The target is a thioredoxin-dependent peroxiredoxin.

Target sequence: MGKNELNEGDKAPLFKLDSYNTGTIDLTEFRGQKIVLIFSRYFGCPICLLDLSTLMKRKIEIEDKGAKILYITQSGEKVAKEYIQKENIDFPVIPSSKDELYKEYGLGLMTAGAFTKVRSKLKEAMKLGIEHGEFEGWEKQGPGQFVVDEQGRIIHALKGWLDIDSLLTVL

Starting nanobody, numbered sequentially along its chain: QVQLVESGGGLVQPGRSLRLSCAASGYTRKIFYMAWYRQAPGKQRELVASILEPSLTDYADSVKGRFTISRDNGKNTVYLQMNSLKPEDTAVYYCNVNAEDYWGQGTQVTVSS

Structure prediction before any mutation:
């Protein structure tokens, strides 16, 4: 009950989890390093796939600022590994449906703000031929993005769809 | 080939209810987003309610608590239950799937004494 909001200035919740593609990820080992955390819903979500396409195209802008990208998903191993291979994803892809990492970062029901963008983002995804894949995890889970600074504190928090421009303002 | 057929409209008195239906045929993609829009004479079409797979819903402020969107998961059909109707709900109602540019003829809802 007391955990309701993760805000700028708060210590980032720590975790040590096995990624699907780059071994164990321990957030404490990133001290001295800015970290961009991208919380998606699941790989079968067309809007998540649209955002992943954008992320893949623009990740160099983030990486050139010295930040590392960690990508969190509700998707299971089979589905996630298919997309990692198909899209040549080289940043860590971390499962969280069982570890409740979404809740620790204050992500729950999709926000009204995120929902207002569903129509426009889906229209774009449909124009690109993106299809809905398998549903995985909690169907109402909202996405989010965070930047963790070199000392482990949140310096950017957005409960919504990927917005790379806003990430770059704090990198 | 894609056809959206809205039905269930009519003339009703204020305070009454109507249930709208929309069937999508010829649509070959998986539908994970469905919505109702309405357009009053001389006004732009406005979003009324939407549902994202399987049950995440959102509503325009003017209809919250009165309207309920739902869908039949076994069929390409979306519904709009409209309770406590007001004269300002008078419009042609249209459904939409996956936010694409397919539109039917709509169904007229008229709320009048």
């Amino acid at each position: 009950m007391g955990k309701n909001e993760l805000n700028e200035g708060d210590k980032a919740p720590l975790f040590k989890l096995d990624s699907y593609n780059t071994g164990t990820i321990d957030l404490t080992e990133f001290r001295g390093q800015k970290i961009v955390l991208i919380f998606s819903r699941y790989f079968g979500c067309p809007i998540c796939l649209l955002d992943l396409s954008t992320l893949m195209k623009r990740k160099i802008e983030i990486e050139d600022k010295g930040a590392k990208i960690l990508y969190i998903t509700q998707s299971g191993e089979k589905v996630a590994k298919e997309y990692i291979q198909k899209e040549n994803i080289d940043f860590p892809v971390i499962p969280s449906s069982k570890d409740e990492l979404y809740k620790e970062y204050g992500l729950g029901l999709m926000t009204a703000g995120a929902f207002t963008k569903v129509r426009s983002k889906l229209k774009e995804a449909m124009k690109l031929g993106i299809e809905h894949g398998e549903f995985e995890g909690w169907e109402k889970q909202g996405p989010g993005q965070f930047v963790v600074d070199e000392q482990g504190r949140i310096i950017h928090a957005l409960k919504g769809w990927l917005d790379i421009d806003s990430l770059l303002t704090v990198l | 080939q894609v056809q959206l057929v809205e039905s269930g409209g009519g003339l009703v008195q204020p305070g009454r209810s109507l249930r709208l239906s929309c069937a999508a045929s010829g649509y070959t993609r998986k539908i994970f987003y469905m919505a109702w829009y309405r357009q009053a004479p001389g006004k732009q079409r406005e979003l009324v309610a939407s549902i994202l797979e399987p049950s995440l819903t959102d509503y325009a402020d003017s209809v919250k608590g009165r309207f309920t969107i739902s869908r039949d998961n076994g069929k390409n059909t979306v519904y709009l239950q409209m309770n406590s109707l007001k004269p300002e709900d008078t419009a042609v109602y249209y459904c939409n799937v996956n936010a694409e540019d397919y539109w039917g003829q709509g169904t007229q809802v008229t709320v009048s004494s």

All structures and outcomes here come from computational prediction rather than measurement.

## N98L

The binder's CDR3 Asn98 rests against target Leu122 and Met126. Would you expect N98L to loosen its hold?

Yes, the predicted hold loosens. Leucine only grazes those residues, and binder Arg29 and Glu100 stop packing against Met126, suggesting a poorer fit. The starting design remains the reference, the best so far, on which each mutant is built.

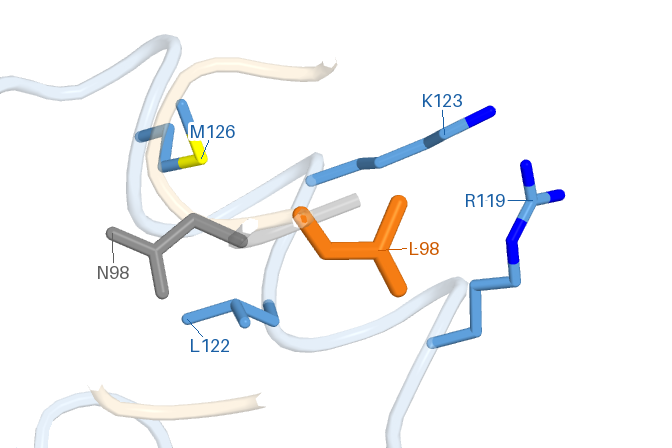
N98L beside target Leu122 and Met126, with the old side chain gray, the new orange and the target's residues blue. In every panel, a dashed line is a polar contact in that particular model; the discussion ignores those that don't recur across predictions.

## E100R

Glu100, in CDR3, touches target Met126. Is binding preserved, improved or reduced following E100R?

Predicted binding is greatly reduced, and no reliable pose emerges. The added positive charge may be unwelcome near target Arg119 and Lys123.

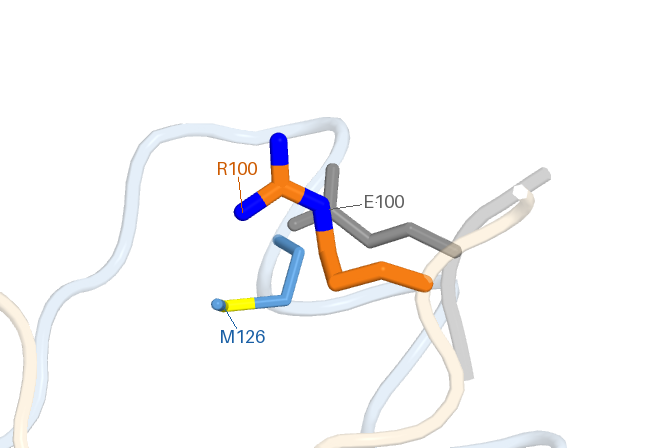
E100R beside target Met126.

## L56F+A99I

CDR2 Leu56 contacts target Met110, Phe115 and Lys140, while CDR3 Ala99 meets Arg119 and Lys123. Would L56F+A99I bind any differently from the reference?

Yes, more weakly, by prediction. Phe56 adds target Leu109 and Ile99 adds Leu122, so the contacts leave the decline unexplained.

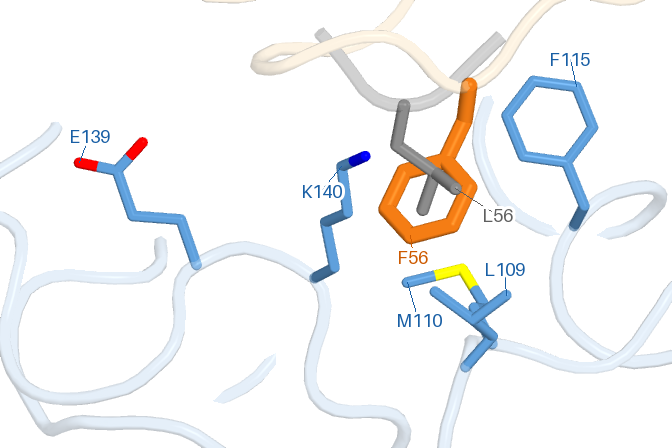
L56F among target Leu109, Met110, Phe115 and Lys140.

## D58F

Asp58, in CDR2, lies against target Phe115. Would you expect D58F to weaken the grip?

No, the modelled grip is about the same. Phenylalanine keeps that contact, while binder Leu56 loses target Lys140. A second aromatic ring apparently offers no net gain, and the reference stands.

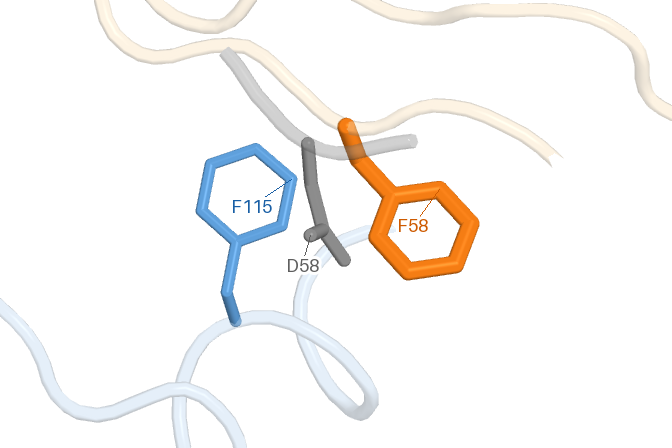
D58F beside target Phe115.

## F32E

CDR1 Phe32 nestles among target Pro46, Ile47, Leu122 and His132. Does F32E preserve, improve or reduce binding?

It sharply reduces predicted binding, leaving no trustworthy pose. Burying a carboxylate in this largely nonpolar patch is probably costly.

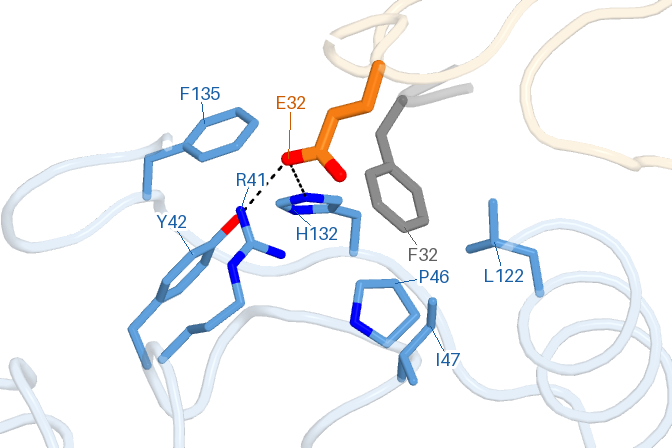
F32E with target Pro46, Ile47, Leu122 and His132.

## Y33L+E53D

CDR1 Tyr33 covers target Val118, Arg119 and Leu122, and CDR2 Glu53 touches Phe135. Would Y33L+E53D change how well the nanobody binds?

No, the prediction is essentially unchanged. Leu33 adds target Phe115, whereas the shorter Asp53 has no lasting contact. Gain and loss may cancel, and neither mutation is kept.

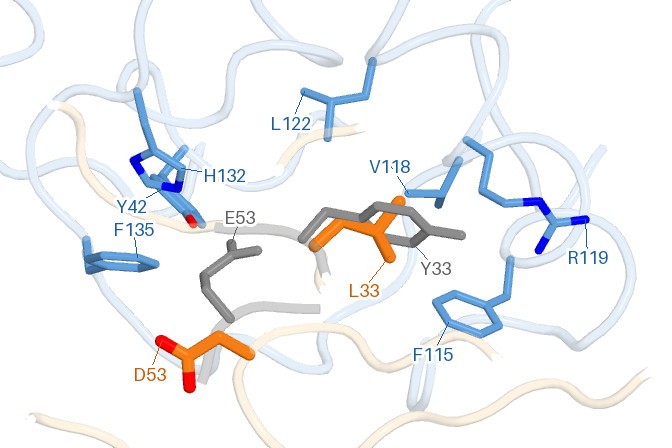
Y33L+E53D near target Phe115, Val118, Arg119, Leu122 and Phe135.

## S55Y+T57V

In CDR2, Ser55 brushes target Glu139 and Lys140, and Thr57 brushes Phe115. Should S55Y+T57V loosen the hold?

No, the computed hold is much the same. Tyr55 settles against target Lys140, while Val57 still hardly reaches Phe115. Both positions seem peripheral, and the reference stays.

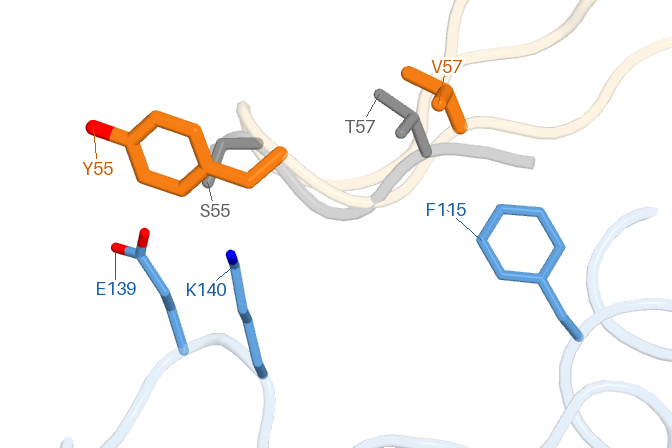
S55Y+T57V near target Phe115, Glu139 and Lys140.

## P54F

CDR2 Pro54 sits against target Phe135 and Glu139. Is binding preserved, improved or reduced with P54F?

Predicted binding improves, making this the new reference. Phe54 retains target Phe135, and binder Glu53 now packs against Tyr42 and Glu139, despite the latter's matching charge. Aromatic packing may help, as may freeing the loop from proline's constraint.

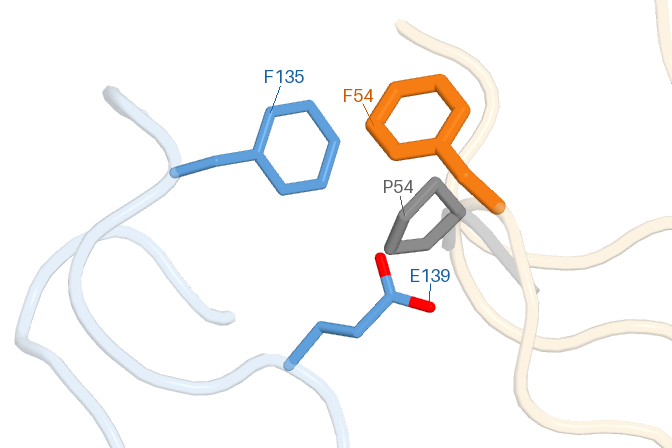
P54F beside target Phe135 and Glu139.

## E53D+A99V

Binder Glu53 now forms a salt bridge with target Arg41, hydrogen-bonds to Tyr42 and touches Phe135 and Glu139. Ala99 meets target Arg119 and Lys123. Would E53D+A99V bind any differently?

No, about equally in the prediction, so the reference stands. Asp53 keeps both polar links, adds a hydrogen bond to target His132 and leaves Glu139. Val99 trades Lys123 for Leu122. These exchanges seem to balance.

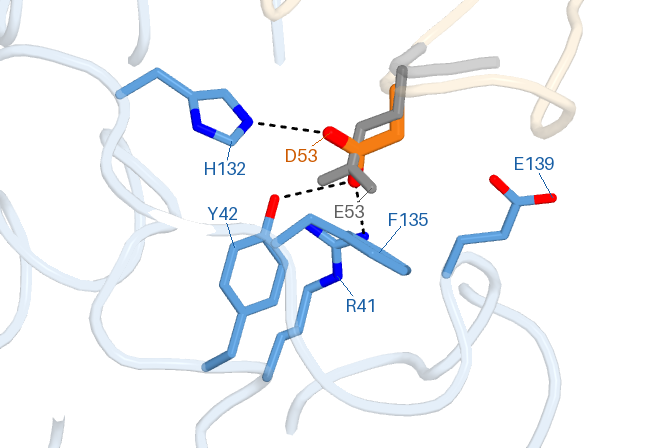
E53D among target Arg41, Tyr42, His132, Phe135 and Glu139.

## F32M+S55H

Binder Phe32 contacts target Cys45, Pro46, Ile47, Leu122 and His132, while Ser55 hydrogen-bonds to Glu139. Would you expect F32M+S55H to loosen the hold?

No, the predicted hold tightens, and both mutations join the reference. Met32 keeps target Ile47 and Leu122, and His55 makes no stable contact. Binder Glu53 trades its Arg41 salt bridge for a hydrogen bond to His132, and Phe54 reaches Lys140. This rearrangement may help, but neither mutation can be credited alone.

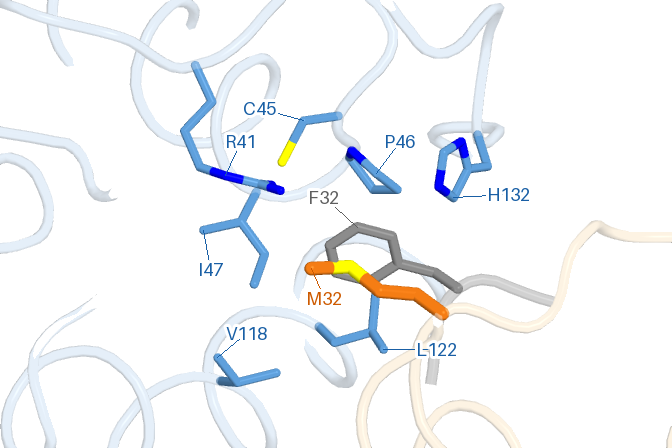
F32M among target Cys45, Pro46, Ile47, Leu122 and His132.

## Y33L

Binder Tyr33 now touches target Arg119 and Leu122. Does Y33L on its own preserve, improve or reduce binding?

It improves predicted binding and is carried forward. Leu33 recovers target Val118, and binder Phe54 gains Met110. A compact hydrophobic side chain probably fits this helix face better. The earlier, neutral result involved both E53D and a different reference.

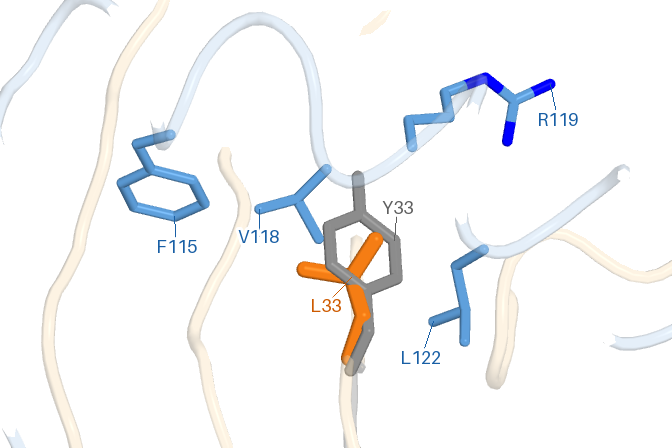
Y33L against target Val118, Arg119 and Leu122.

## E53D+D58W

Binder Glu53 hydrogen-bonds to target His132 and packs against it and Phe135, while Asp58 touches Phe115. Would E53D+D58W bind differently from the reference?

Yes, far more weakly, as modelled. Asp53 keeps the hydrogen bond but packs only against Phe135, and Trp58 still meets Phe115. Earlier mutants tolerated Asp53, so tryptophan's bulk is a suspect, although the reference has changed since then.

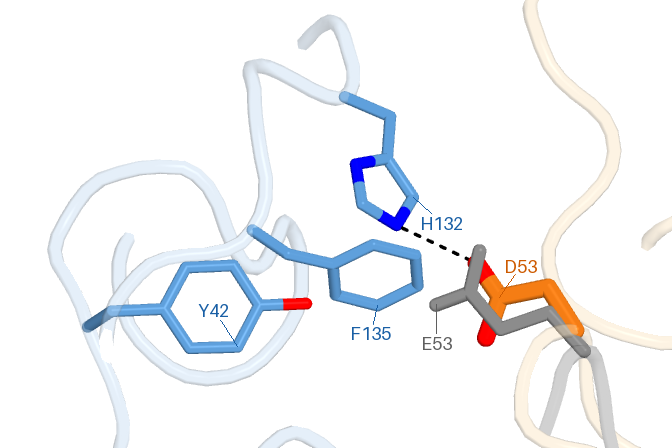
E53D beside target His132 and Phe135.

## L52I

CDR2 Leu52 lies against target Phe115 and Val118. Should L52I weaken the grip?

Yes, the predicted grip is much weaker. Isoleucine keeps both contacts, but binder Leu33, Glu53 and Phe54 lose packing against target Val118, His132 and Met110, respectively. Branching nearer the backbone may displace these neighbours.

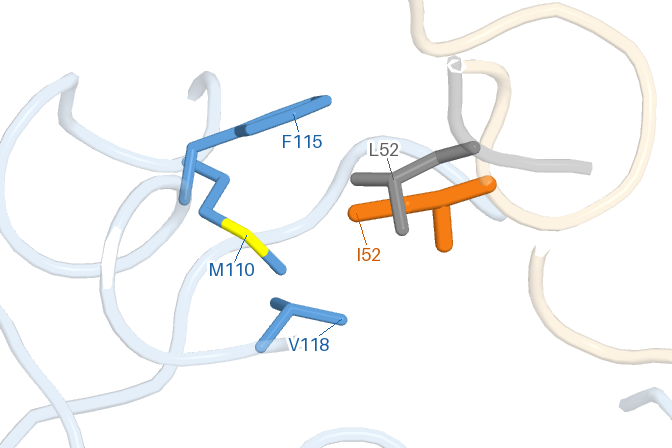
L52I with target Met110, Phe115 and Val118.

## D58E+E100R

Binder Asp58 touches target Phe115, and Glu100 touches Met126. Is binding preserved, improved or reduced following D58E+E100R?

Computed binding is reduced. Both contacts persist and Glu58 gains a salt bridge to target Arg119, though binder Leu52 loses Val118. Arg100 is the likelier cause, given its earlier result alone.

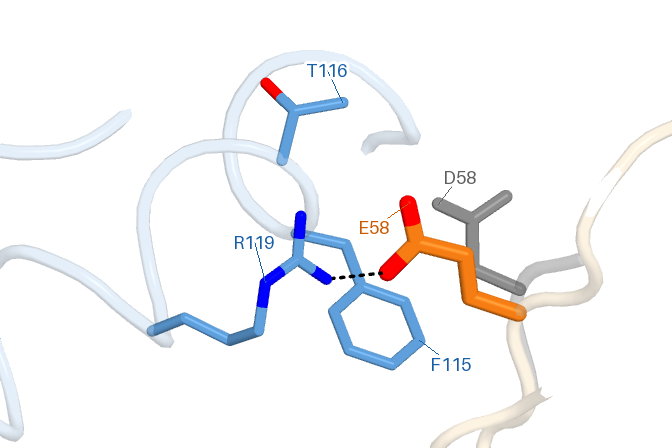
D58E near target Phe115 and Arg119.

## L33N+S50I

Binder Leu33 contacts target Val118, Arg119 and Leu122, while CDR2 Ser50 meets Phe115. Would L33N+S50I make any difference?

Yes, predicted binding is far weaker, with no dependable pose. Asparagine may be too polar for this helix face, or isoleucine may crowd Phe115.

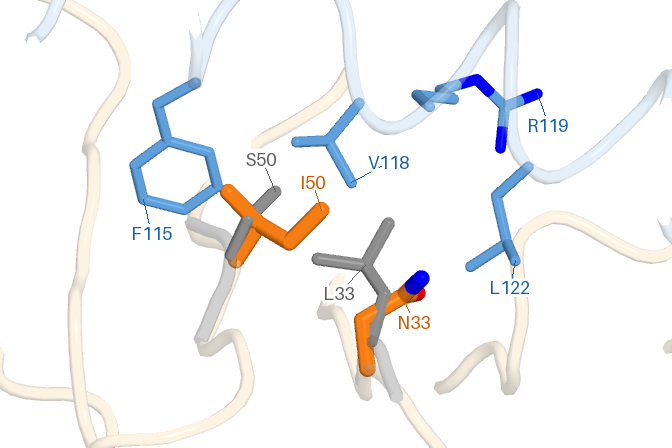
L33N+S50I laid onto the earlier design's pose, near target Phe115, Val118, Arg119 and Leu122.

## I51M

CDR2 Ile51 has no persistent contact with the target. Would you expect I51M to loosen the hold?

Yes, the modelled hold loosens. Met51 also stays clear of the target, yet binder Lys30 loses a salt bridge to target Glu134, and Glu53 switches from His132 to Arg41. Ile51 probably supports the loops from behind.

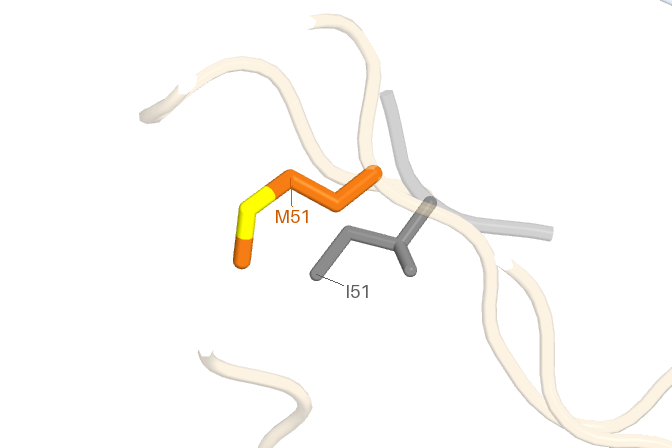
I51M, with no target residue close enough to be drawn.

## K30Q+N98H

CDR1 Lys30 touches target His132 and pairs with Glu134, while Asn98 meets Leu122 and Met126. Does K30Q+N98H preserve, improve or reduce binding?

It greatly reduces predicted binding. Uncharged Gln30 gives up the salt bridge and moves to target Phe135, while His98 loses Met126. Either loss could contribute.

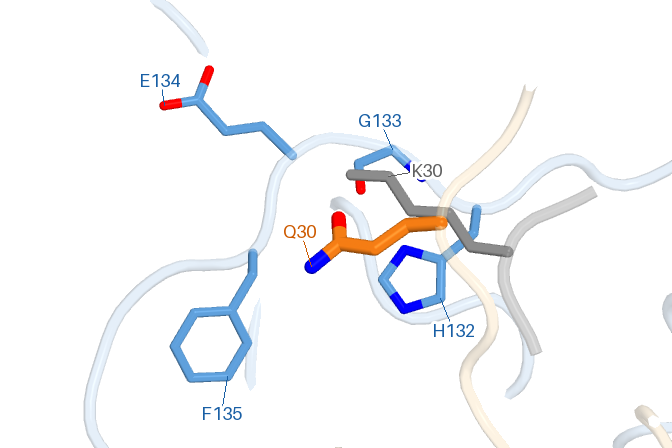
K30Q near target His132, Glu134 and Phe135.

## What does this target want from a binder?

The best design carries F32M+Y33L+P54F+S55H. It is predicted to bind far better than the start, with a confidently modelled interface.

Final sequence: QVQLVESGGGLVQPGRSLRLSCAASGYTRKIMLMAWYRQAPGKQRELVASILEFHLTDYADSVKGRFTISRDNGKNTVYLQMNSLKPEDTAVYYCNVNAEDYWGQGTQVTVSS

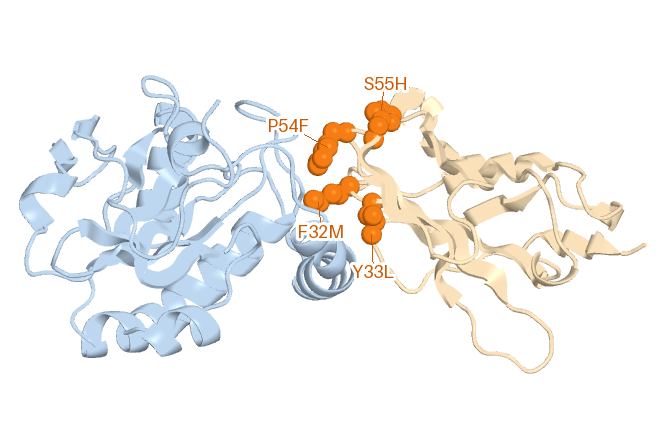
The final complex, with the target pale blue, the binder pale orange and side chains that differ from the start as orange spheres.

The predictions favor a hydrophobic centre with closely fitting shapes. Binder Met32 meets target Pro46, Ile47 and Leu122, Leu33 covers Val118, Arg119 and Leu122, and Leu52 lies against Phe115 and Val118. Aromatic Phe54 reaches target Met110, Glu139 and Lys140, with Ile51 apparently supporting its loop.

Around that centre, they favor polar side chains: binder Lys30 paired with target Glu134, Glu53 hydrogen-bonded to His132, and Asn98 and Glu100 beside Met126, whose backbone hydrogen-bonds to binder Arg29.

They disfavor glutamate at binder position 32, methionine at 51, isoleucine at 52, leucine at 98 and arginine at 100. Asparagine at 33, isoleucine at 50, tryptophan at 58 and added bulk at 56 and 99 are also suspect, though they lose ground only in paired mutations. Extra contacts alone do not ensure better predicted binding, because the surrounding residues must keep their fit too.